# Substitutions in an antibody against a cyanobacterial DUF433 protein

Target, a DUF433 domain-containing protein from Cyanobacteriota: MTMKELEKKLLALTPSEKSQAIQLLVESLSNTWQGIEKTQGVCGGDARIAKTRIPIWSLVNYRIMGANDVRILQEFPHLSAADLANAWAYAEAHPEEIQAAIARNEEP

Starting antibody Fv: VH: QVQLVQSGAEVKKPGASVKVSCKAFGYTFTWHDIHWVRQAPGQGLEWVGWINTESGRTNYAQKFQGRVTMTRDTSISTAYMELSRLRSDDTAVYYCARDSGDVDNFDIWGQGTMVTVSS VL: DIQMTQSPSSVSASVGDRVTIACRASESIDDNLNWYQQRPGKAPQLLIYAADNLESGVPSRFSGSGSGTDFTLTINSLQPEDFATYYCQQLEDYIATFGGGTKLEIK

Predicted complex (target, then binder):
Amino acid sequence: MTMKELEKKLLALTPSEKSQAIQLLVESLSNTWQGIEKTQGVCGGDARIAKTRIPIWSLVNYRIMGANDVRILQEFPHLSAADLANAWAYAEAHPEEIQAAIARNEEP
Amino acid sequence: QVQLVQSGAEVKKPGASVKVSCKAFGYTFTWHDIHWVRQAPGQGLEWVGWINTESGRTNYAQKFQGRVTMTRDTSISTAYMELSRLRSDDTAVYYCARDSGDVDNFDIWGQGTMVTVSS
Amino acid sequence: DIQMTQSPSSVSASVGDRVTIACRASESIDDNLNWYQQRPGKAPQLLIYAADNLESGVPSRFSGSGSGTDFTLTINSLQPEDFATYYCQQLEDYIATFGGGTKLEIK
Repeated sequence: MTMKELEKKLLALTPSEKSQAIQLLVESLSNTWQGIEKTQGVCGGDARIAKTRIPIWSLVNYRIMGANDVRILQEFPHLSAADLANAWAYAEAHPEEIQAAIARNEEP
Repeated sequence: QVQLVQSGAEVKKPGASVKVSCKAFGYTFTWHDIHWVRQAPGQGLEWVGWINTESGRTNYAQKFQGRVTMTRDTSISTAYMELSRLRSDDTAVYYCARDSGDVDNFDIWGQGTMVTVSS
Repeated sequence: DIQMTQSPSSVSASVGDRVTIACRASESIDDNLNWYQQRPGKAPQLLIYAADNLESGVPSRFSGSGSGTDFTLTINSLQPEDFATYYCQQLEDYIATFGGGTKLEIK
């Protein structure tokens, strides 16, 4: 379907249908986590900080071992405080995913 | 001070094995992977392999498959590379290098270990 | 495996000159390209990561550029300490590949 065909179909919607379409598109985009990526073949496909090789499960492990944000930022100088805030928000929203990733990575 | 300190020079005969150590100081050893790189006299840099210091998982360059073993001891923050069935063309300086972990680069290098293989 | 090709293999230049070193990957590596400097008898040192980012403490006369398959390292106003060998490196998914190196010699 071309963008011109899509435009024609969208403009032909009733006001109620346009509102529902907008809501559907917003909901579709909300599954994208800011600053977090999953890429097949990078960190085993686990969630990671974008543009790094630091998986979220590793950061959670460091925190469990007693590291605070200051220590983590000192060890990884290319990370920002915003990167960590995004990682913690992701981990809080996906606790089962993160615990499963930790469990998978405990064996050599 | 963040650094990697390697074991001393080795002289070996063909057919022998060598084990080089790489001790980490000034950072959390298990938070950064270790790579091994060698350089024959007058030649360029050649990647040998990688070890995940937390898990112990490894990946070796195809050229070294079956002859190299990389290990680590997390209790003393030390990585090891063992190369077996040595040949004269294994004569090189062997470096360990820290993976920065946040971006893909080698930000800290050991001083190098000269391994000489001769009769 | 990805192949990294550096050119030239050596270059002669004078203090104050501008020097450009090229590196080509056999397939796209986006910006996953690092540059290292190795002075005689010393371990390599990181200069540039992710194609164009200077490592902390590296002089601003060094710069990197490129993406995809073609990359360059430029040294503006060459200094005596810059006579060394330079290596490009791809590092992706725990596998590293180095270019053949470029020896920068004093004219």

The site combines target helices bearing Tyr62, Arg71 and Glu75 with loops bearing Arg53, Phe76 and His78. Antibody residues are marked VH or VL, unmarked residues belong to the target, and numbering is sequential along each chain. Initially, CDR-H1 meets the helical surface, while CDR-H3 lies against the loops.

All structures and changes in binding here come from computation, not measurement. Each round modifies the reference, the best design so far, and is compared with it.

## Round 1: VH R57Y + VH G101L + VL Y49N

What happens when CDR-H2, CDR-H3 and the VL framework change together?

Result: Binding is predicted to weaken greatly, and the reference stays. In the reference, VH Arg57 hydrogen-bonds to the Glu107 backbone, VL Tyr49 hydrogen-bonds to His78, and VH Gly101 grazes Arg53, Ile54 and Phe76. The variant cannot be placed reliably, so the cause is unresolved.

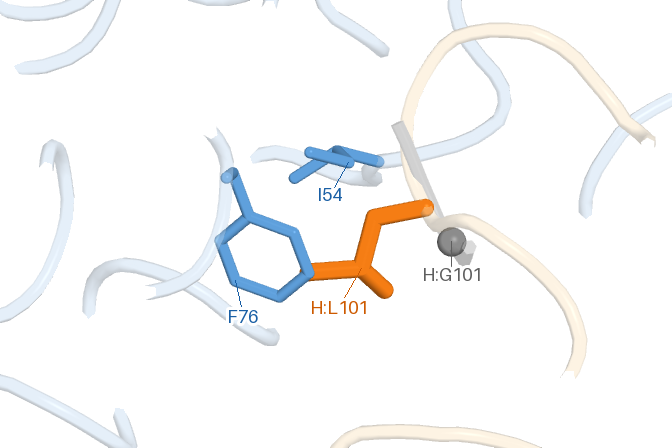
VH G101L is overlaid on the reference pose near Ile54 and Phe76, with the old residue gray, the new orange and the target blue. These views use one predicted model apiece and draw its polar contacts as dashes; a bond that most other predictions lack is treated as absent in the text.

## Round 2: VH G101T

How does threonine compare with glycine in CDR-H3?

Result: Predicted binding is essentially unchanged, so glycine stays. VH Thr101 packs against Arg53, Ile54 and Phe76 and makes a backbone hydrogen bond with Arg53. Losses nearby may cancel these gains: VH His32 no longer bonds to Glu75, and VH Asp102 leaves Ile54.

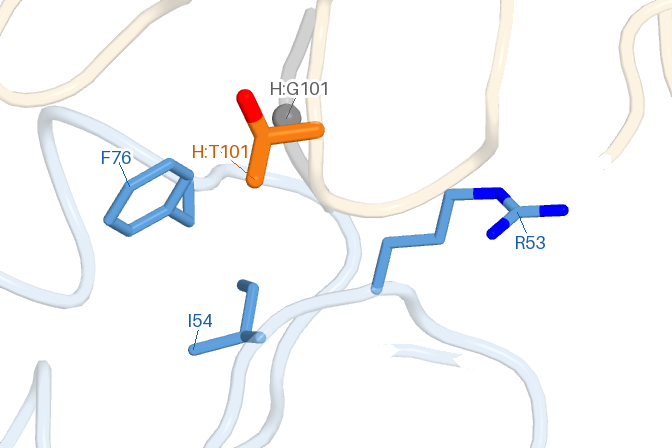
VH G101T is shown with Arg53, Ile54 and Phe76.

## Round 3: VH S100L

What does leucine do in place of the neighboring serine?

Result: It is predicted to strengthen binding greatly and enters the reference. VH Ser100 only brushes Phe76, whereas the longer, nonpolar leucine rests against the Pro77 ring, probably burying hydrophobic surface. VH His32 also gains packing with Glu75, and VH Gly101 a backbone bond with Arg53, although VL Asp93 loses its Arg53 salt bridge.

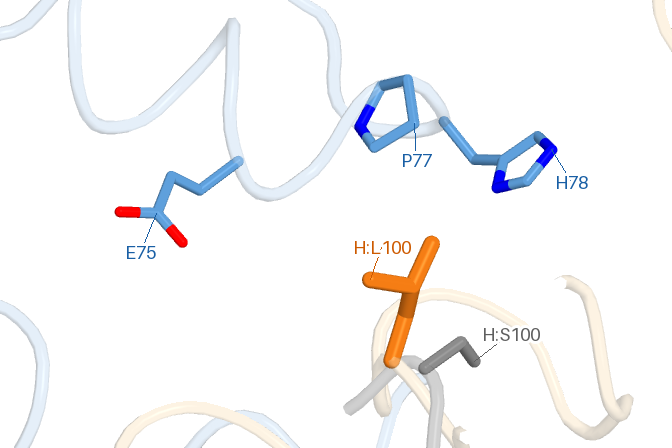
VH S100L is shown with Glu75, Pro77 and His78.

## Round 4: VH W31V + VL Y94W

What follows from shrinking a CDR-H1 residue while enlarging one in CDR-L3?

Result: The pair is predicted to weaken binding sharply and is dropped. VH Trp31 spans Tyr62, Ala67, Arg71, Ile72, Glu75 and Phe76, a surface valine seems too small to cover. VL Tyr94 bonds to the Cys43 backbone and lies against Arg53. The variant's placement is uncertain, and neither substitution can be singled out.

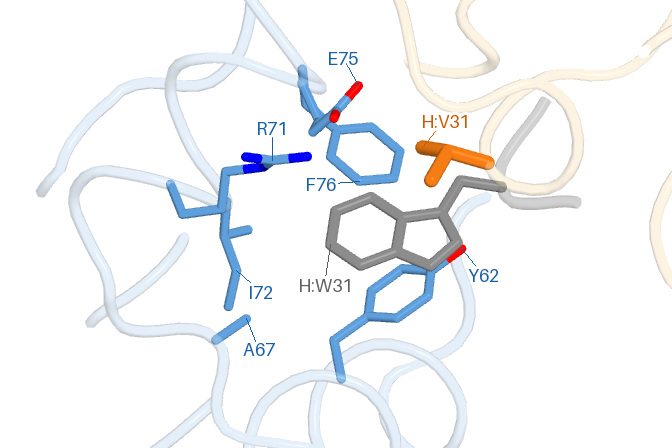
VH W31V is shown with Tyr62, Ala67, Arg71, Ile72, Glu75 and Phe76.

## Round 5: VH D102Y + VL Y94D

What if CDR-H3 and CDR-L3 trade an aspartate and a tyrosine?

Result: Weaker binding is predicted, and the reference stands. VH Asp102 hydrogen-bonds to both the backbone and side chain of His78, beside Phe76 and Leu79. Tyrosine packs against Thr52 and His78 without those bonds. VL Asp94 gains a salt bridge to Arg53, apparently too little compensation.

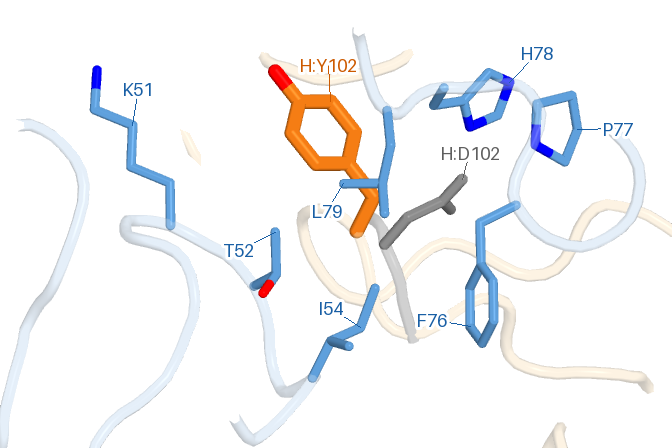
VH D102Y is shown with Thr52, Phe76, His78 and Leu79.

## Round 6: VH W31F + VH D102A + VL E92Y

How do two smaller VH side chains combine with a new CDR-L3 tyrosine?

Result: They are predicted to weaken binding greatly and are discarded. VH Phe31 misses Ala67, Arg71 and Ile72, VH Ala102 lacks the His78 bonds, and VH Leu100 leaves Pro77. New contacts, including VL Tyr92 against Gly41, appear insufficient to offset such widespread losses.

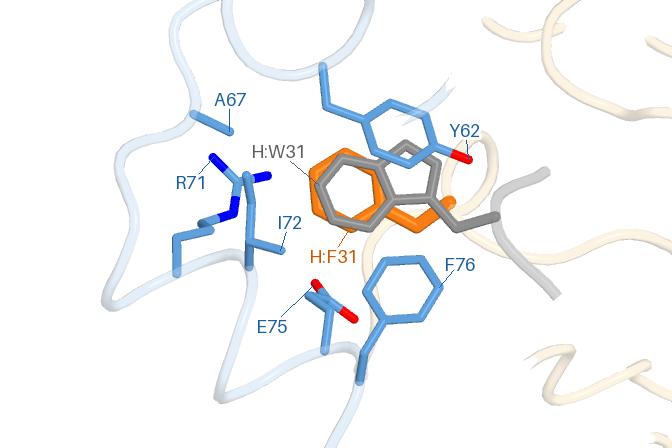
VH W31F is shown with Tyr62, Ala67, Arg71, Ile72, Glu75 and Phe76.

## Round 7: VH D102A

What does this alanine do alone?

Result: It is predicted to weaken binding, so aspartate stays. VH Ala102 still touches Leu79 but loses the Phe76 and His78 contacts. A methyl group cannot accept hydrogen bonds as a carboxylate does, which probably explains the cost.

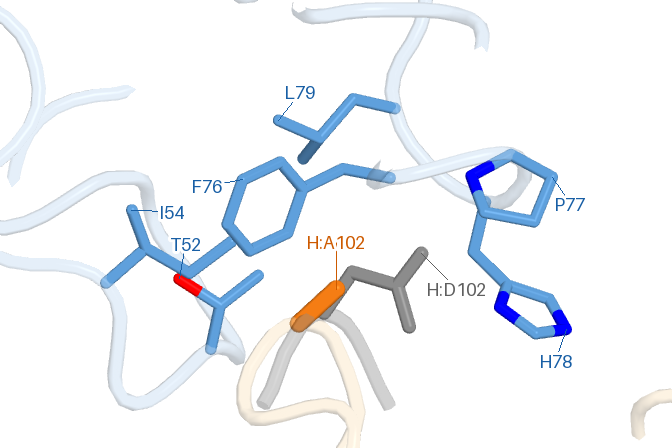
VH D102A is shown with Phe76, His78 and Leu79.

## Round 8: VH E54Y + VH S55N

What comes of changing two adjacent CDR-H2 residues?

Result: The pair is predicted to strengthen binding substantially, giving a new reference. Neither original residue holds a steady contact. VH Tyr54 lays its ring against Trp57 and hydrogen-bonds to Asn61, while VH Asn55 skims Asn105 and Glu107. Nearby, VH Arg57 adds bonds to Asn105 and the Arg104 backbone. The wider interface plausibly explains the gain, though each substitution's share is unknown.

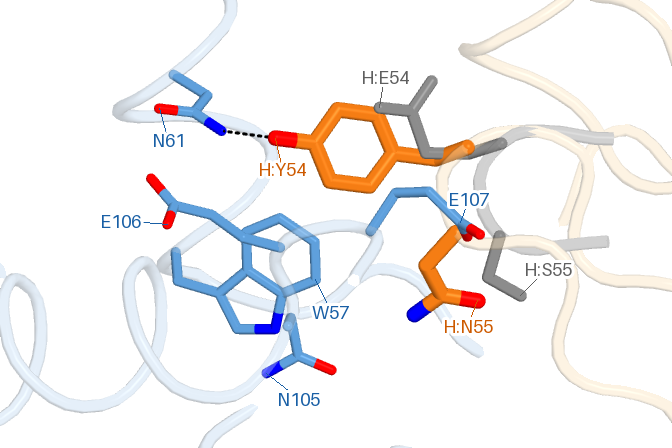
VH E54Y + VH S55N is shown with Trp57, Asn61, Asn105, Glu106 and Glu107.

## Round 9: VH W31K + VL Y94V

How do lysine and valine fare in place of two aromatic residues?

Result: Predicted binding weakens sharply, and neither is kept. VH Lys31 bonds to the Ser58 backbone but retains only Tyr62 among tryptophan's packing partners. A flexible, charged chain probably covers this patch poorly. VL Val94 also loses tyrosine's hold on Cys43 and Arg53.

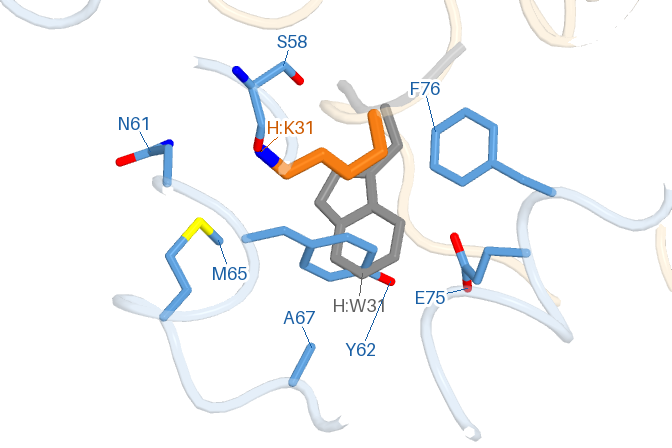
VH W31K is shown with Ser58, Tyr62, Ala67, Glu75 and Phe76.

## Round 10: VH W31Y

What changes when tyrosine alone replaces this tryptophan?

Result: Binding is predicted to weaken greatly, so tryptophan remains. Like phenylalanine, VH Tyr31 keeps Tyr62, Glu75 and Phe76 but loses Ala67, Arg71 and Ile72. This isolated substitution suggests that the patch needs the breadth of tryptophan's fused rings.

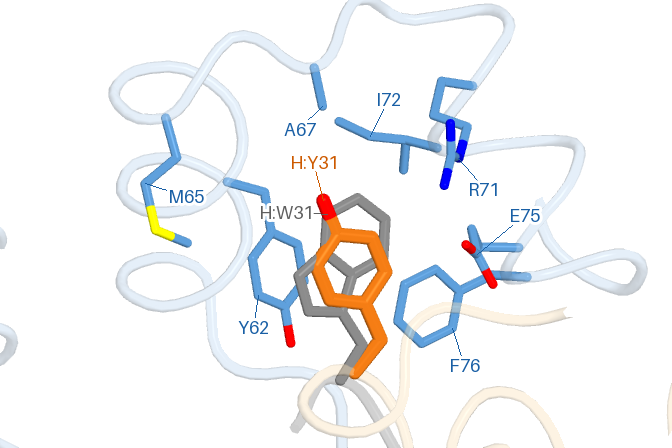
VH W31Y is shown with Tyr62, Ala67, Arg71, Ile72, Glu75 and Phe76.

## Round 11: VH N55S + VH D99S + VH L100W

What happens when a CDR-H2 reversion accompanies two CDR-H3 substitutions?

Result: Much weaker binding is predicted, leaving the reference in place. Serine cannot reproduce the salt bridge from VH Asp99 to Arg53, and tryptophan may be too bulky where VH Leu100 meets Pro77. VH Asn55 has only glancing contacts to lose. These readings are tentative because the variant has no dependable modelled position.

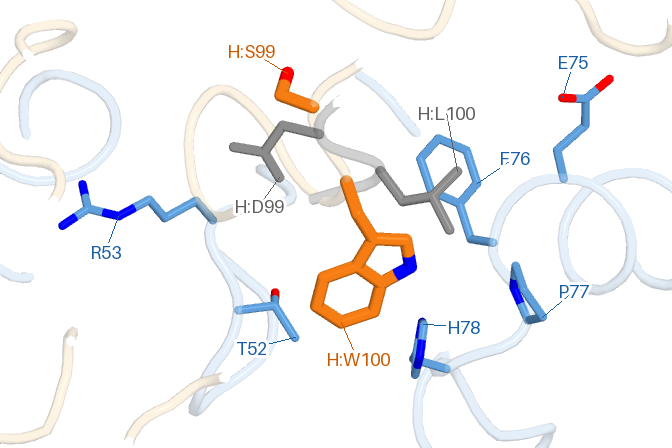
VH L100W + VH D99S is shown with Arg53, Phe76, Pro77 and His78.

## Round 12: VH D102Y

How does this CDR-H3 tyrosine behave without an accompanying VL substitution?

Result: It is predicted to weaken binding and is set aside. VH Tyr102 again packs against Thr52 and His78 without aspartate's hydrogen bonds, and VH Val103 loses its His78 packing. Together with the alanine result, this suggests that the polar bonds matter more than bulk.

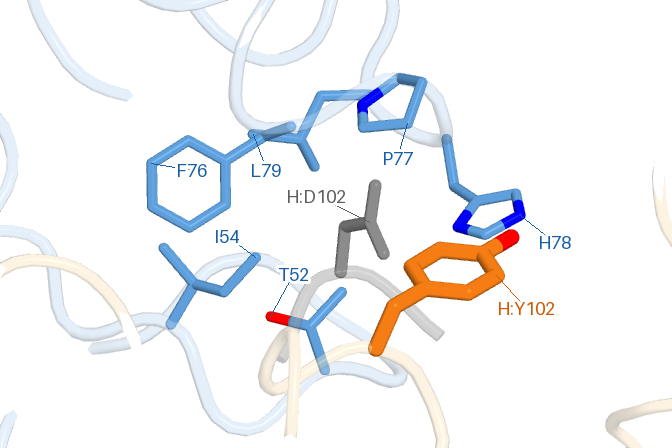
VH D102Y is shown with Thr52, Phe76, His78 and Leu79.

## Round 13: VL Y94L

What is the effect of leucine at this CDR-L3 position?

Result: Predicted binding holds about level, and the reference is retained. VL Leu94 gives up the bond to the Cys43 backbone but still packs against Arg53, so that bond appears dispensable.

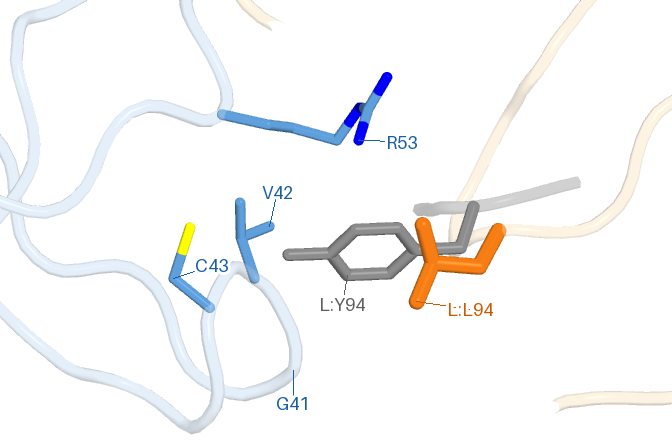
VL Y94L is shown with Gly41, Val42, Cys43 and Arg53.

## Round 14: VH D33W

What does a second tryptophan do in CDR-H1?

Result: The substitution is predicted to weaken binding and is not adopted. VH Asp33 lightly touches Arg53, whereas tryptophan finds no lasting target contact. Losing a negative charge near Arg53 may matter, but the contacts alone explain little.

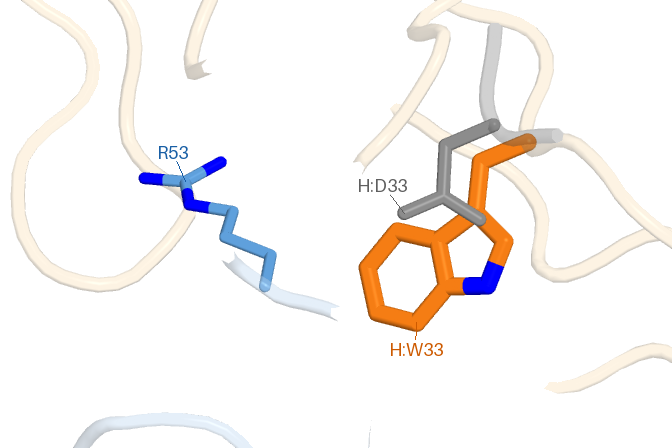
VH D33W is shown with Arg53.

## Round 15: VH N105F + VL D93N + VL Y94I

How does a CDR-H3 phenylalanine combine with two CDR-L3 substitutions?

Result: Together they are predicted to strengthen binding, and the variant becomes the reference. VH Phe105 packs against His78, where asparagine has no steady contact. VL Asp93 merely brushes Val42, but VL Asn93 packs against it, bonds to the Gly41 backbone and uses its own backbone to bond to Arg53. Its amide can donate a hydrogen bond, which may suit this loop. VL Ile94 loses the Cys43 bond and only grazes Arg53. The gain belongs to the set as a whole.

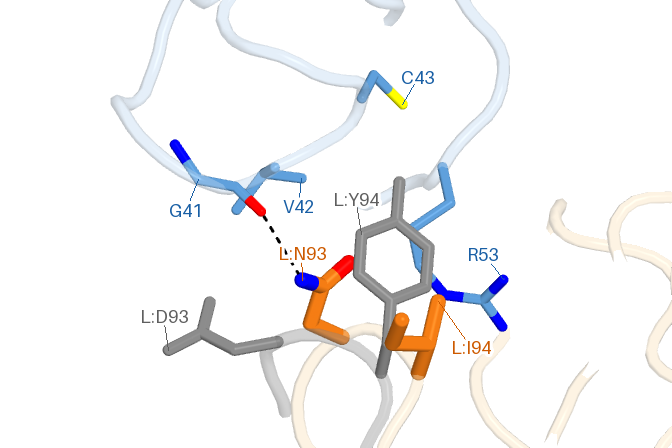
VL D93N + VL Y94I is shown with Gly41, Val42, Cys43 and Arg53.

## Round 16: VH Y54F + VH D102E + VL I94Y

What follows from two conservative VH substitutions and a VL reversion?

Result: They are predicted to weaken binding greatly, and the reference stays. VH Phe54 keeps Trp57 and reaches Glu106 but, lacking a hydroxyl, loses the Asn61 bond. The longer VH Glu102 preserves the His78 bonds, and VL Tyr94 regains its earlier contacts. Elsewhere, VH Asp33 loses a salt bridge to Arg53, VH Val103 its His78 packing, and VL Asn93 its Gly41 bond. These scattered losses may explain the outcome, but no single cause is isolated.

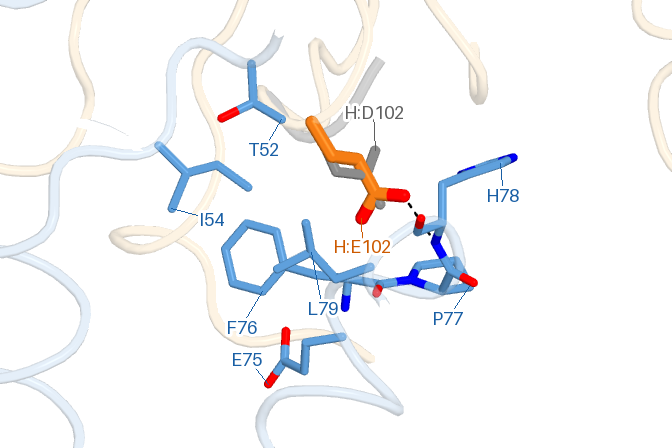
VH D102E is shown with Ile54, Phe76, Pro77, His78 and Leu79.

## The final design

The best design comes from round 15 and carries VH E54Y + S55N + S100L + N105F and VL D93N + Y94I. Its interface is modelled with confidence, and it is predicted to bind far more strongly than the starting antibody.

Final sequences: VH: QVQLVQSGAEVKKPGASVKVSCKAFGYTFTWHDIHWVRQAPGQGLEWVGWINTYNGRTNYAQKFQGRVTMTRDTSISTAYMELSRLRSDDTAVYYCARDLGDVDFFDIWGQGTMVTVSS VL: DIQMTQSPSSVSASVGDRVTIACRASESIDDNLNWYQQRPGKAPQLLIYAADNLESGVPSRFSGSGSGTDFTLTINSLQPEDFATYYCQQLENIIATFGGGTKLEIK

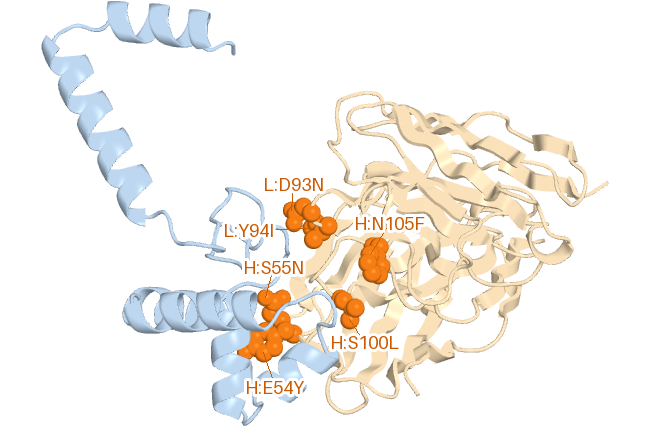
The final complex shows the target in pale blue, the antibody in pale orange and the substituted side chains as orange spheres.

## What this target wants

The predictions favor a broad tryptophan at VH 31 against the patch around Tyr62, Ile72 and Phe76, a hydrogen-bonding aspartate at VH 102 beside His78, and a nonpolar leucine at VH 100 against Pro77. In the final model, VH Thr28 and VH His32 bond to Glu75, while aspartates at VH 33, 99 and 104 pair with Arg53.

The predictions also favor extending the interface with VH Tyr54 and VH Asn55 toward Trp57, Asn61 and Asn105, and with VH Phe105 and VL Asn93 toward His78 and Gly41, although these gains come in groups. VL 94 appears more permissive, tolerating leucine in place of tyrosine.

They argue against smaller side chains at VH 31, alanine or tyrosine at VH 102, and tryptophan at VH 33. Even conservative substitutions deserve caution when the model shows them disturbing neighboring contacts.